Design review of a minibinder against a bacterial pentapeptide repeat protein

The binder covered a patch of neighboring loops on its target, a bacterial pentapeptide repeat protein. This surface was rich in asparagine, alanine and glycine, with an isoleucine, a valine, a threonine and an arginine among them.

Target sequence: MNIPEILSRYAAGQRDFRNINLIAANLRSVNLSGADLSGADLRGANLTKANFSHVNLSKAVLTGANLTETNLTSANLSDIDLNNVNLNLARLNGTIMPNGISSSLISK

Starting sequence of the 92-residue binder: SSKPMTPKDAAKIAIQRGKEGLSIEEIAEKLAKDFKEFLRKFKSPKELAKALQEEIKKMEFESPEDKKFLEKVAKKVAKQGKGSPFWKEVLQ

Predicted complex (target, then binder):
Amino acid sequence: MNIPEILSRYAAGQRDFRNINLIAANLRSVNLSGADLSGADLRGANLTKANFSHVNLSKAVLTGANLTETNLTSANLSDIDLNNVNLNLARLNGTIMPNGISSSLISK
Amino acid sequence: SSKPMTPKDAAKIAIQRGKEGLSIEEIAEKLAKDFKEFLRKFKSPKELAKALQEEIKKMEFESPEDKKFLEKVAKKVAKQGKGSPFWKEVLQ
């Protein structure tokens, strides 16, 4: 499934994108708020300025992904390895972190 | 439950990072830094570079510029073994 197809299905109301392959995907500034991306492979993807609020990313692989300025408000990041993931200026209010604990940190 | 990363995946990541504005030097270094387990499959930076060059022959590129860019990245990767702390750690 390519990015135009994902965005078309999302616009049509689809939210189930579990285990999708998004390696190196250009998702800059896209809105996938509320999507289920659990188990997705996002290695090296560009998520800069994307709206991923309320996204389920549990068990996703984010190694090398760029989440600079990504909106992750209330997103679920449980069971993710955040090593080598760029989260600079990401919004993490209410985000469930890899240890399963909700974050109240505000991205600077 | 992710699949092991392949040379094709690394090539795609390199191209995307170039479109994000990273230099060839930064891309080559970050491949080594970010994807350590992938690198352990190769005995040297030259072996990774060779795998990327073989993948370049198979890939369909959106533009000739993407292909040329990836070729430059592969050449830079081939030279990284000297003085790179990330490759020293992997090759030890």

The binder's first helix lay across the patch, presenting Asp9, Ile13, Gln16, Arg17 and Glu20. Its Ser2 and Lys3 reached the target from the N-terminal loop, Asp34 from the second helix, and Phe35 from the loop just beyond. All structures and effects described here came from computation, and none from experiment. Every edit was made in the binder, starting each round from the best design so far.

Round 1 tried P4I + F35L, both in loops. Pro4 had no steady contact with the target, while Phe35 rested against target Arg43 and Thr63. The pair was predicted to destabilize the complex greatly. The variant could not be placed reliably on the target. Loss of the aromatic ring may have been responsible, though removing a proline could also have loosened the N-terminal loop.

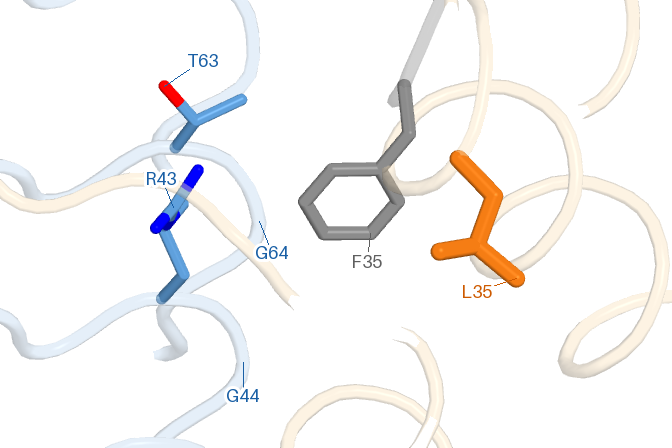
F35L laid onto the earlier design's pose, with the old side chain gray, the new one orange, and target Arg43, Gly44, Thr63 and Gly64 blue. These views use one predicted model apiece and draw its polar contacts as dashes; only those that persist from model to model count as bonds in the text.

Round 2 made I13R + Q16R in the first helix. Ile13 had touched target Ile23, Ala24 and Gly44, and Gln16 had touched target Ala24, Asn26 and Asn46. Computed binding went down sharply, and no dependable pose emerged. The long, positive side chains probably fitted poorly on a patch that offered no acidic partner and already held Arg43.

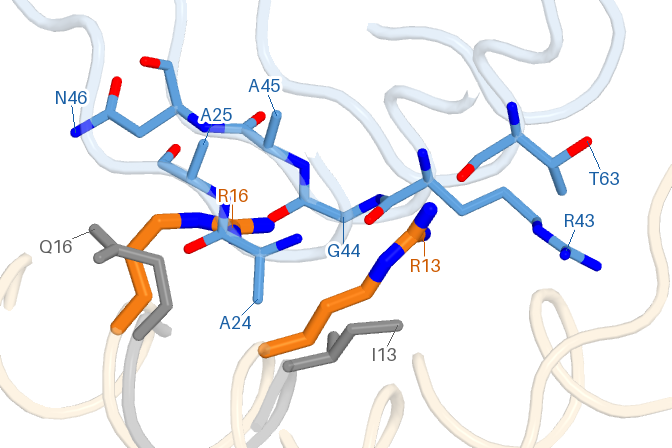
I13R + Q16R laid onto the earlier design's pose, near target Ala24, Arg43, Gly44 and Asn46.

Round 3 tested Q16H alone, replacing the glutamine that lay on target Ala24, Asn26 and Asn46. It was predicted to be deleterious. His16 kept those neighbors and hydrogen-bonded to the Ala24 backbone. Elsewhere, binder Lys12 reached target Ala24 and binder Glu20 bonded to target Asn66, but binder Ser2, Ile13 and Glu20 lost their packing against target Val61, Ile23 and Asn46, respectively. The ring may have shifted the binder at a cost the new bonds did not repay.

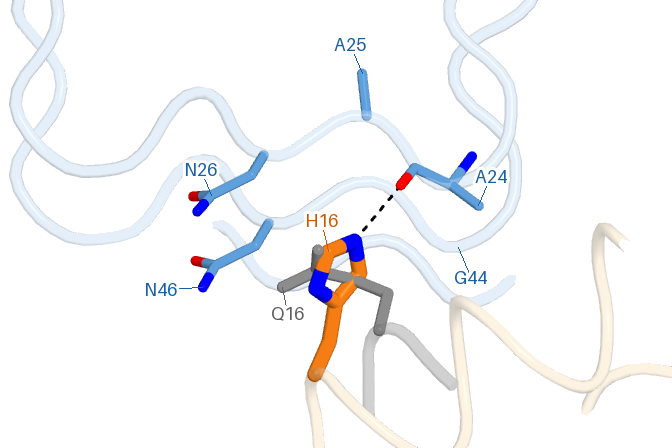
Q16H beside target Ala24, Asn26 and Asn46.

Round 4 combined Q16Y + E20H. Both old residues had contacted target Asn46, and Gln16 also met target Ala24 and Asn26. By the model, the variant was far less likely to bind. Its placement was too uncertain to read contacts from, but rings on successive helical turns may have been too bulky for these loops.

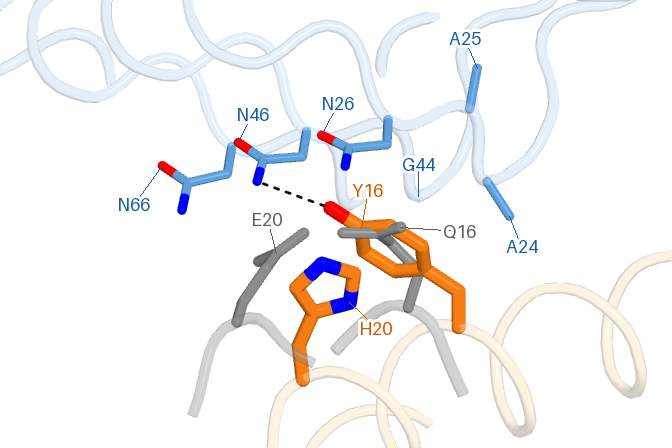
Q16Y + E20H with target Ala24, Asn26, Asn46 and Asn66.

In round 5, I13N replaced the isoleucine seated against target Ile23, Ala24 and Gly44. The edit was predicted to be very harmful and left no reliable pose. Asparagine is not far from isoleucine in size but is polar, which suggested that this spot depended on hydrophobic contact. The starting sequence remained the best design so far.

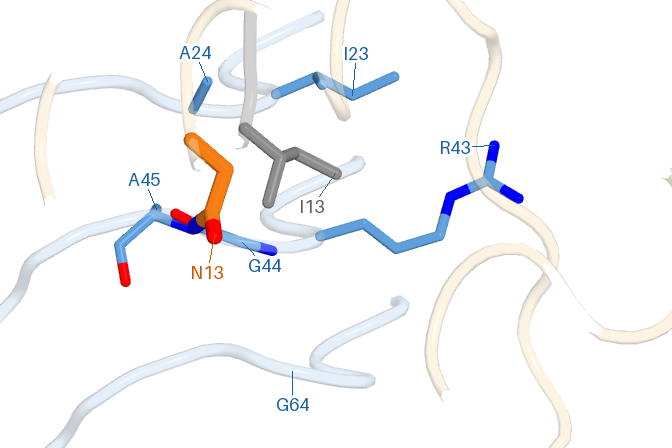
I13N laid onto the earlier design's pose, near target Ile23, Ala24 and Gly44.

Round 6 tried S2P + F86M. Ser2 had touched target Val61, while Phe86, in the sixth helix, had no steady target contact. The pair was predicted to stabilize the complex, and both edits were carried forward. Pro2 still lay against the valine, and Met86 stayed off the interface. Proline may have stiffened the loop and given the valine a less polar partner, but neither edit was tested alone.

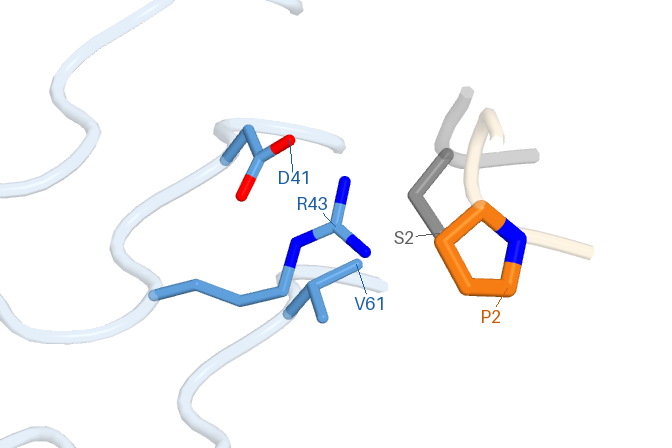
S2P with target Asp41, Arg43 and Val61.

Round 7 made Q16M in the first helix, where the glutamine now touched target Ala24 and Asn26. Computed binding went up, and the edit was kept. Met16 lay against target Asn26 and Asn46. Binder Arg17 gained packing and a backbone hydrogen bond at target Gly44, and binder Glu20 gained a hydrogen bond to target Asn46. Flexible, unbranched and nonpolar, methionine perhaps let the helix settle in a way that glutamine and the rigid histidine had not.

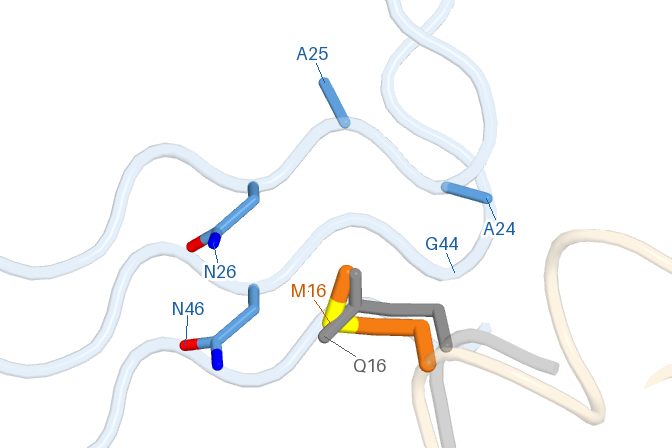
Q16M among target Ala24, Asn26, Gly44 and Asn46.

Round 8 tested D9T, at a first-helix position that leaned on target Ile23. It was predicted to be strongly deleterious. Thr9 touched the same isoleucine, so the contacts did not explain the result. One possibility was that threonine, which branches close to the backbone, suited the helix poorly.

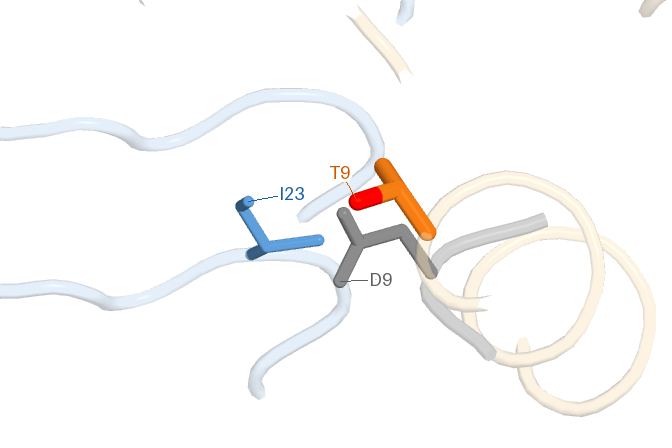
D9T next to target Ile23.

Round 9 paired K3R + K76Y. Lys3 had hydrogen-bonded through its backbone to target Arg43, and Lys76, in the fifth helix, had no lasting target contact. The pair was predicted to be beneficial, and both edits joined the best design so far. Arg3 kept the backbone bond, although its positive charge sat close to that of target Arg43, and Tyr76 made no steady contact. These contacts offered no clear reason for the gain, and either edit could have caused it.

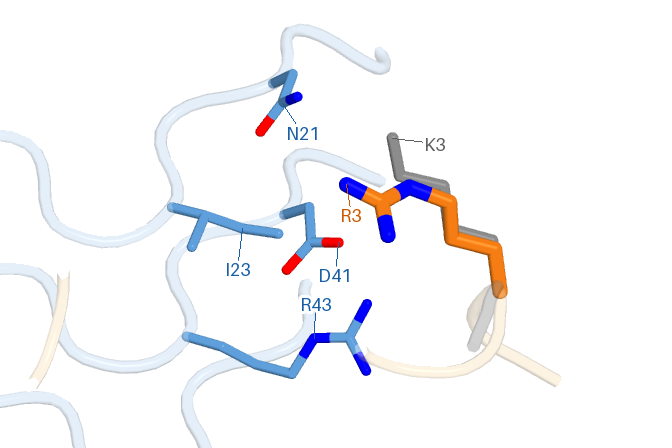
K3R near target Asn21, Ile23, Asp41 and Arg43.

Round 10 tried I13L + F35H. Ile13 now rested on target Ile23 and Gly44, and Phe35 on target Arg43, Thr63 and Gly64. Computed binding went down steeply. Leu13 traded target Ile23 for Ala24, His35 only grazed target Arg43 and Thr63, and binder Glu20 lost its packing against target Asn66. Both edits roughly preserved size, so exact shape at position 13, a nonpolar ring at 35, or both probably mattered.

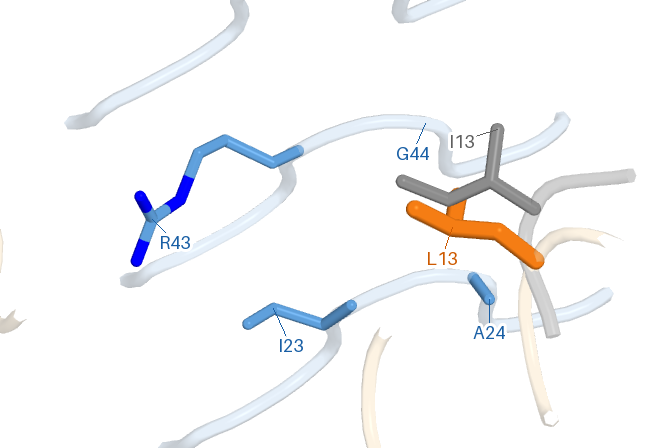
I13L with target Ile23, Ala24, Arg43 and Gly44.

Round 11 made D34Q + F35S at the end of the second helix. Asp34 had contacted target Gly64 and Asn84, while Phe35 covered target Arg43, Thr63 and Gly64. The pair was predicted to destabilize the complex severely. Gln34 touched target Thr63 and hydrogen-bonded to its backbone, but Ser35 had no steady hold on the target. The new bond apparently could not replace the lost packing.

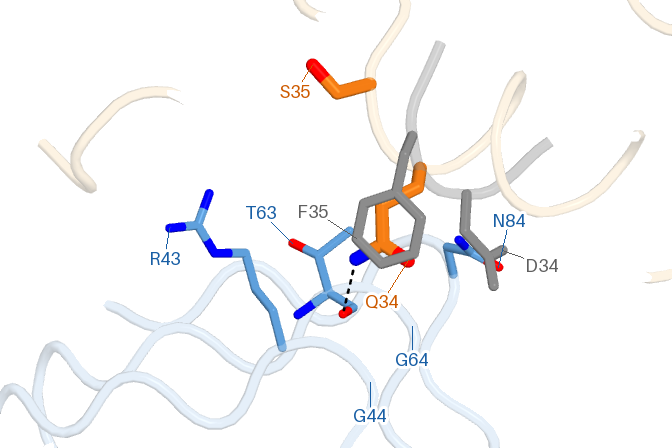
D34Q + F35S beside target Arg43, Thr63, Gly64 and Asn84.

Round 12 combined the loop edits R3L + F35P. The Arg3 backbone had bonded to target Arg43, which Phe35 also touched along with target Thr63 and Gly64. The model rated the variant much less likely to bind and gave it no trustworthy pose. Proline lacks the reach of phenylalanine and constrains the backbone, a plausible cause, though the leucine may have contributed.

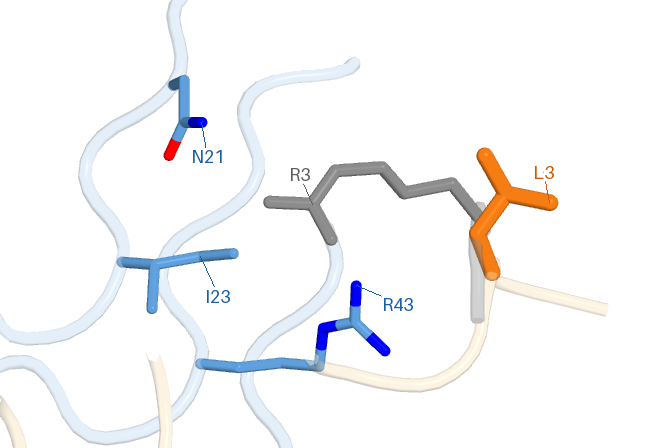
R3L near target Asn21, Ile23 and Arg43.

Round 13 tested P2S + F35L, changing the proline against target Val61 and the ring against target Arg43, Thr63 and Gly64. The pair was predicted to be very harmful. Ser2 still met the valine, but Leu35 made no steady contact, and binder Asp34 lost target Asn84. Leucine seemed unable to cover the same surface as a flat ring, although undoing S2P may have added to the cost.

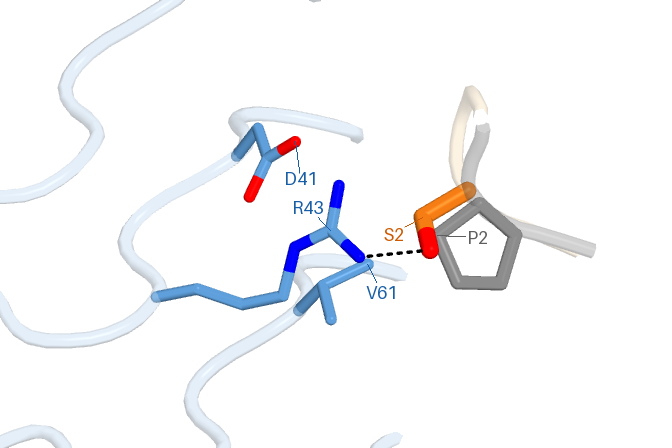
P2S with target Asp41, Arg43 and Val61.

In round 14, E20Q replaced the first-helix glutamate that lay against target Asn46 and Asn66 and hydrogen-bonded to both. Computed binding went down. Gln20 kept the bond to Asn66 but merely touched Asn46. Binder Met16 gained contact with target Ala24, while binder Arg17 lost its bond and packing at target Gly44. A carboxylate accepts hydrogen bonds at both oxygens, which probably bridged the asparagines better than an amide could.

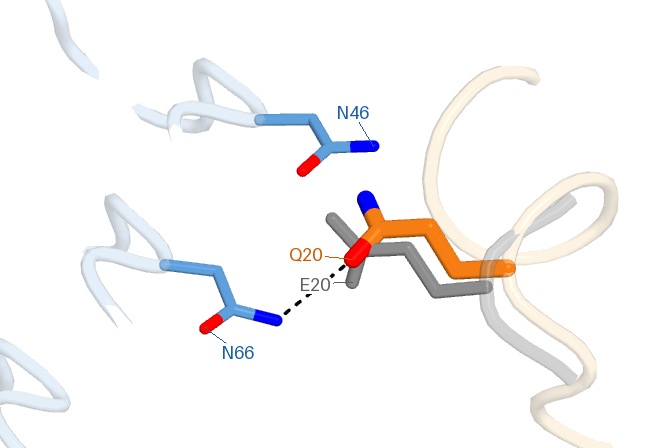
E20Q beside target Asn46 and Asn66.

Round 15 tried M5F + K12E at the rim of the interface. Met5, in the N-terminal loop, had only brushed target Arg43, as Lys12, in the first helix, had target Ala24. The pair was predicted to be strongly deleterious. Phe5 settled against the arginine and Glu12 remained marginal, while binder Glu20 lost its packing against target Asn66. These modest changes did not readily explain so large an effect.

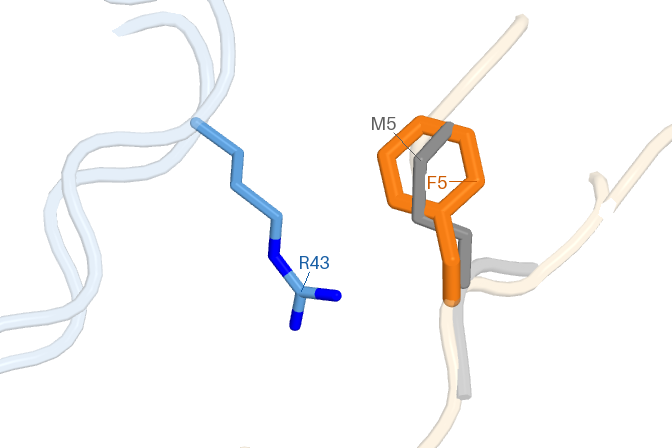
M5F next to target Arg43.

Round 16 made D9Q + I13V in the first helix. Both old residues had touched target Ile23, and Ile13 also met target Gly44. Computed binding went down markedly. Gln9 stayed on Ile23, but Val13 lay against target Ala24 and Gly44, and binder Arg3 no longer had its charge close to target Arg43. Like leucine, valine had lost contact with the target's isoleucine, a possible cause that could not be separated from D9Q.

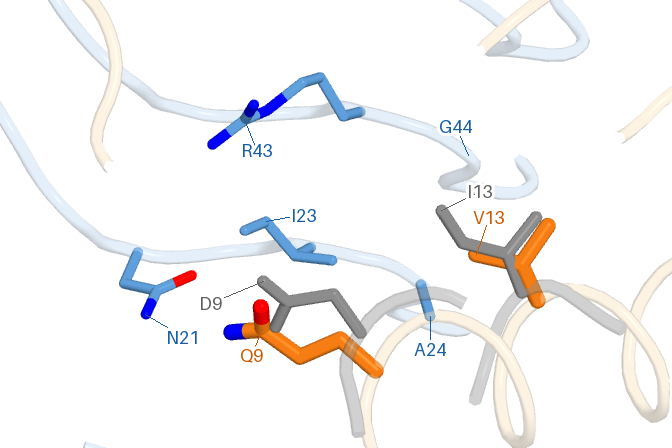
D9Q + I13V with target Ile23, Ala24, Arg43 and Gly44.

Round 17 paired E20D + F35L. Glu20 had bridged target Asn46 and Asn66, and Phe35 had lain over target Arg43, Thr63 and Gly64. The edits were predicted to destabilize the complex greatly. Asp20 bonded only to target Asn46, presumably being too short to span both asparagines, and Leu35 again had no steady contact. Either loss could have driven the result.

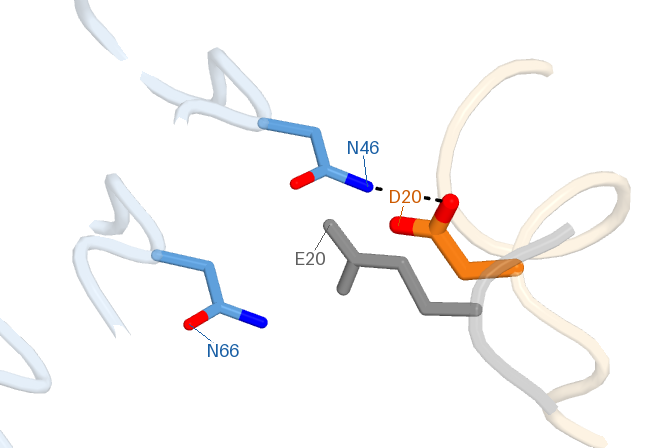
E20D near target Asn46 and Asn66.

Round 18 tested K12F + F35D. Lys12 had grazed target Ala24, while Phe35 sat against target Arg43, Thr63 and Gly64. By the model, the variant was far less likely to bind, and its position on the target was unresolved. Aspartate might in principle have paired with the arginine, but that site seemed to prefer a broad nonpolar face. The effect of Phe12 alone was unknown.

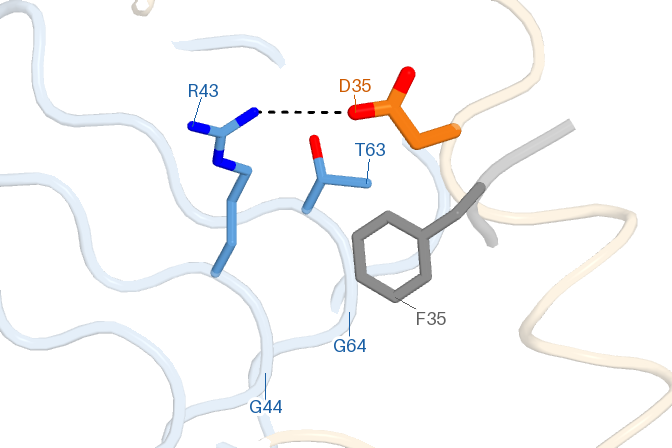
F35D with target Arg43, Gly44, Thr63 and Gly64.

Round 19 combined I13Y + E20Q, changing the isoleucine on target Ile23 and Gly44 and the glutamate bonded to target Asn46 and Asn66. The pair was predicted to be very harmful, and no reliable pose was found. E20Q alone had cost less, which suggested that tyrosine added to the damage, perhaps by crowding the space between helix and target.

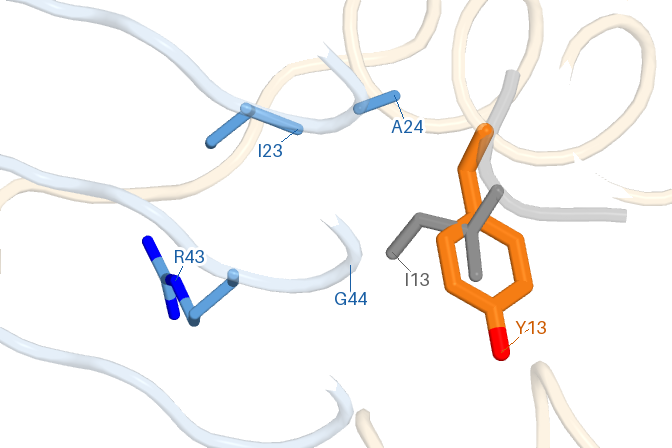
I13Y among target Ile23, Ala24, Arg43 and Gly44.

The best design overall came from round 9 and carried S2P + K3R + Q16M + K76Y + F86M. By the model, it was far more likely to bind than the starting design, and its interface was predicted with confidence.

Final sequence: SPRPMTPKDAAKIAIMRGKEGLSIEEIAEKLAKDFKEFLRKFKSPKELAKALQEEIKKMEFESPEDKKFLEKVAKYVAKQGKGSPMWKEVLQ

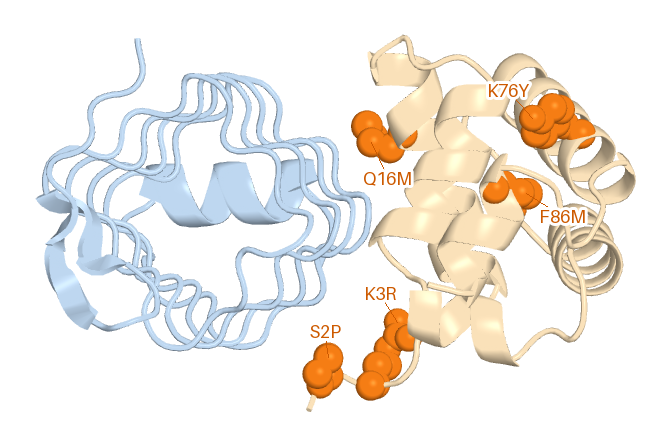
The whole final complex, with the target pale blue, the binder pale orange, and side chains that differ from the start as orange spheres.

The predictions favored a binder that combined closely fitted nonpolar side chains with hydrogen bonds to the target's asparagines and exposed backbone. Along the first helix, that meant isoleucine at 13 against target Ile23 and Gly44, a flexible methionine at 16 against target Asn26 and Asn46, and glutamate at 20 bridging target Asn46 and Asn66. Aspartate at 9 was preferred to threonine beside target Ile23. Outside that helix, the predictions favored phenylalanine at 35 over target Arg43, Thr63 and Gly64. Every variant lacking it fared far worse, although each carried another edit too.

Binder Pro2 against target Val61 and the backbone bond from binder Arg3 to target Arg43 held the N-terminal loop, though the edits at those positions each arrived with a partner. Binder Arg17, bonded to the backbone of target Gly44 and Gly64, and binder Asp34, against target Gly64 and Asn84, completed the interface, but the former was never edited and the latter never alone. The predictions argued against polar, bulky or differently branched residues at 13, rings or arginine at 16, a shorter or uncharged side chain at 20, and giving up the phenyl ring at 35. They also did not favor gaining a hydrogen bond at the price of packing across the rest of the interface.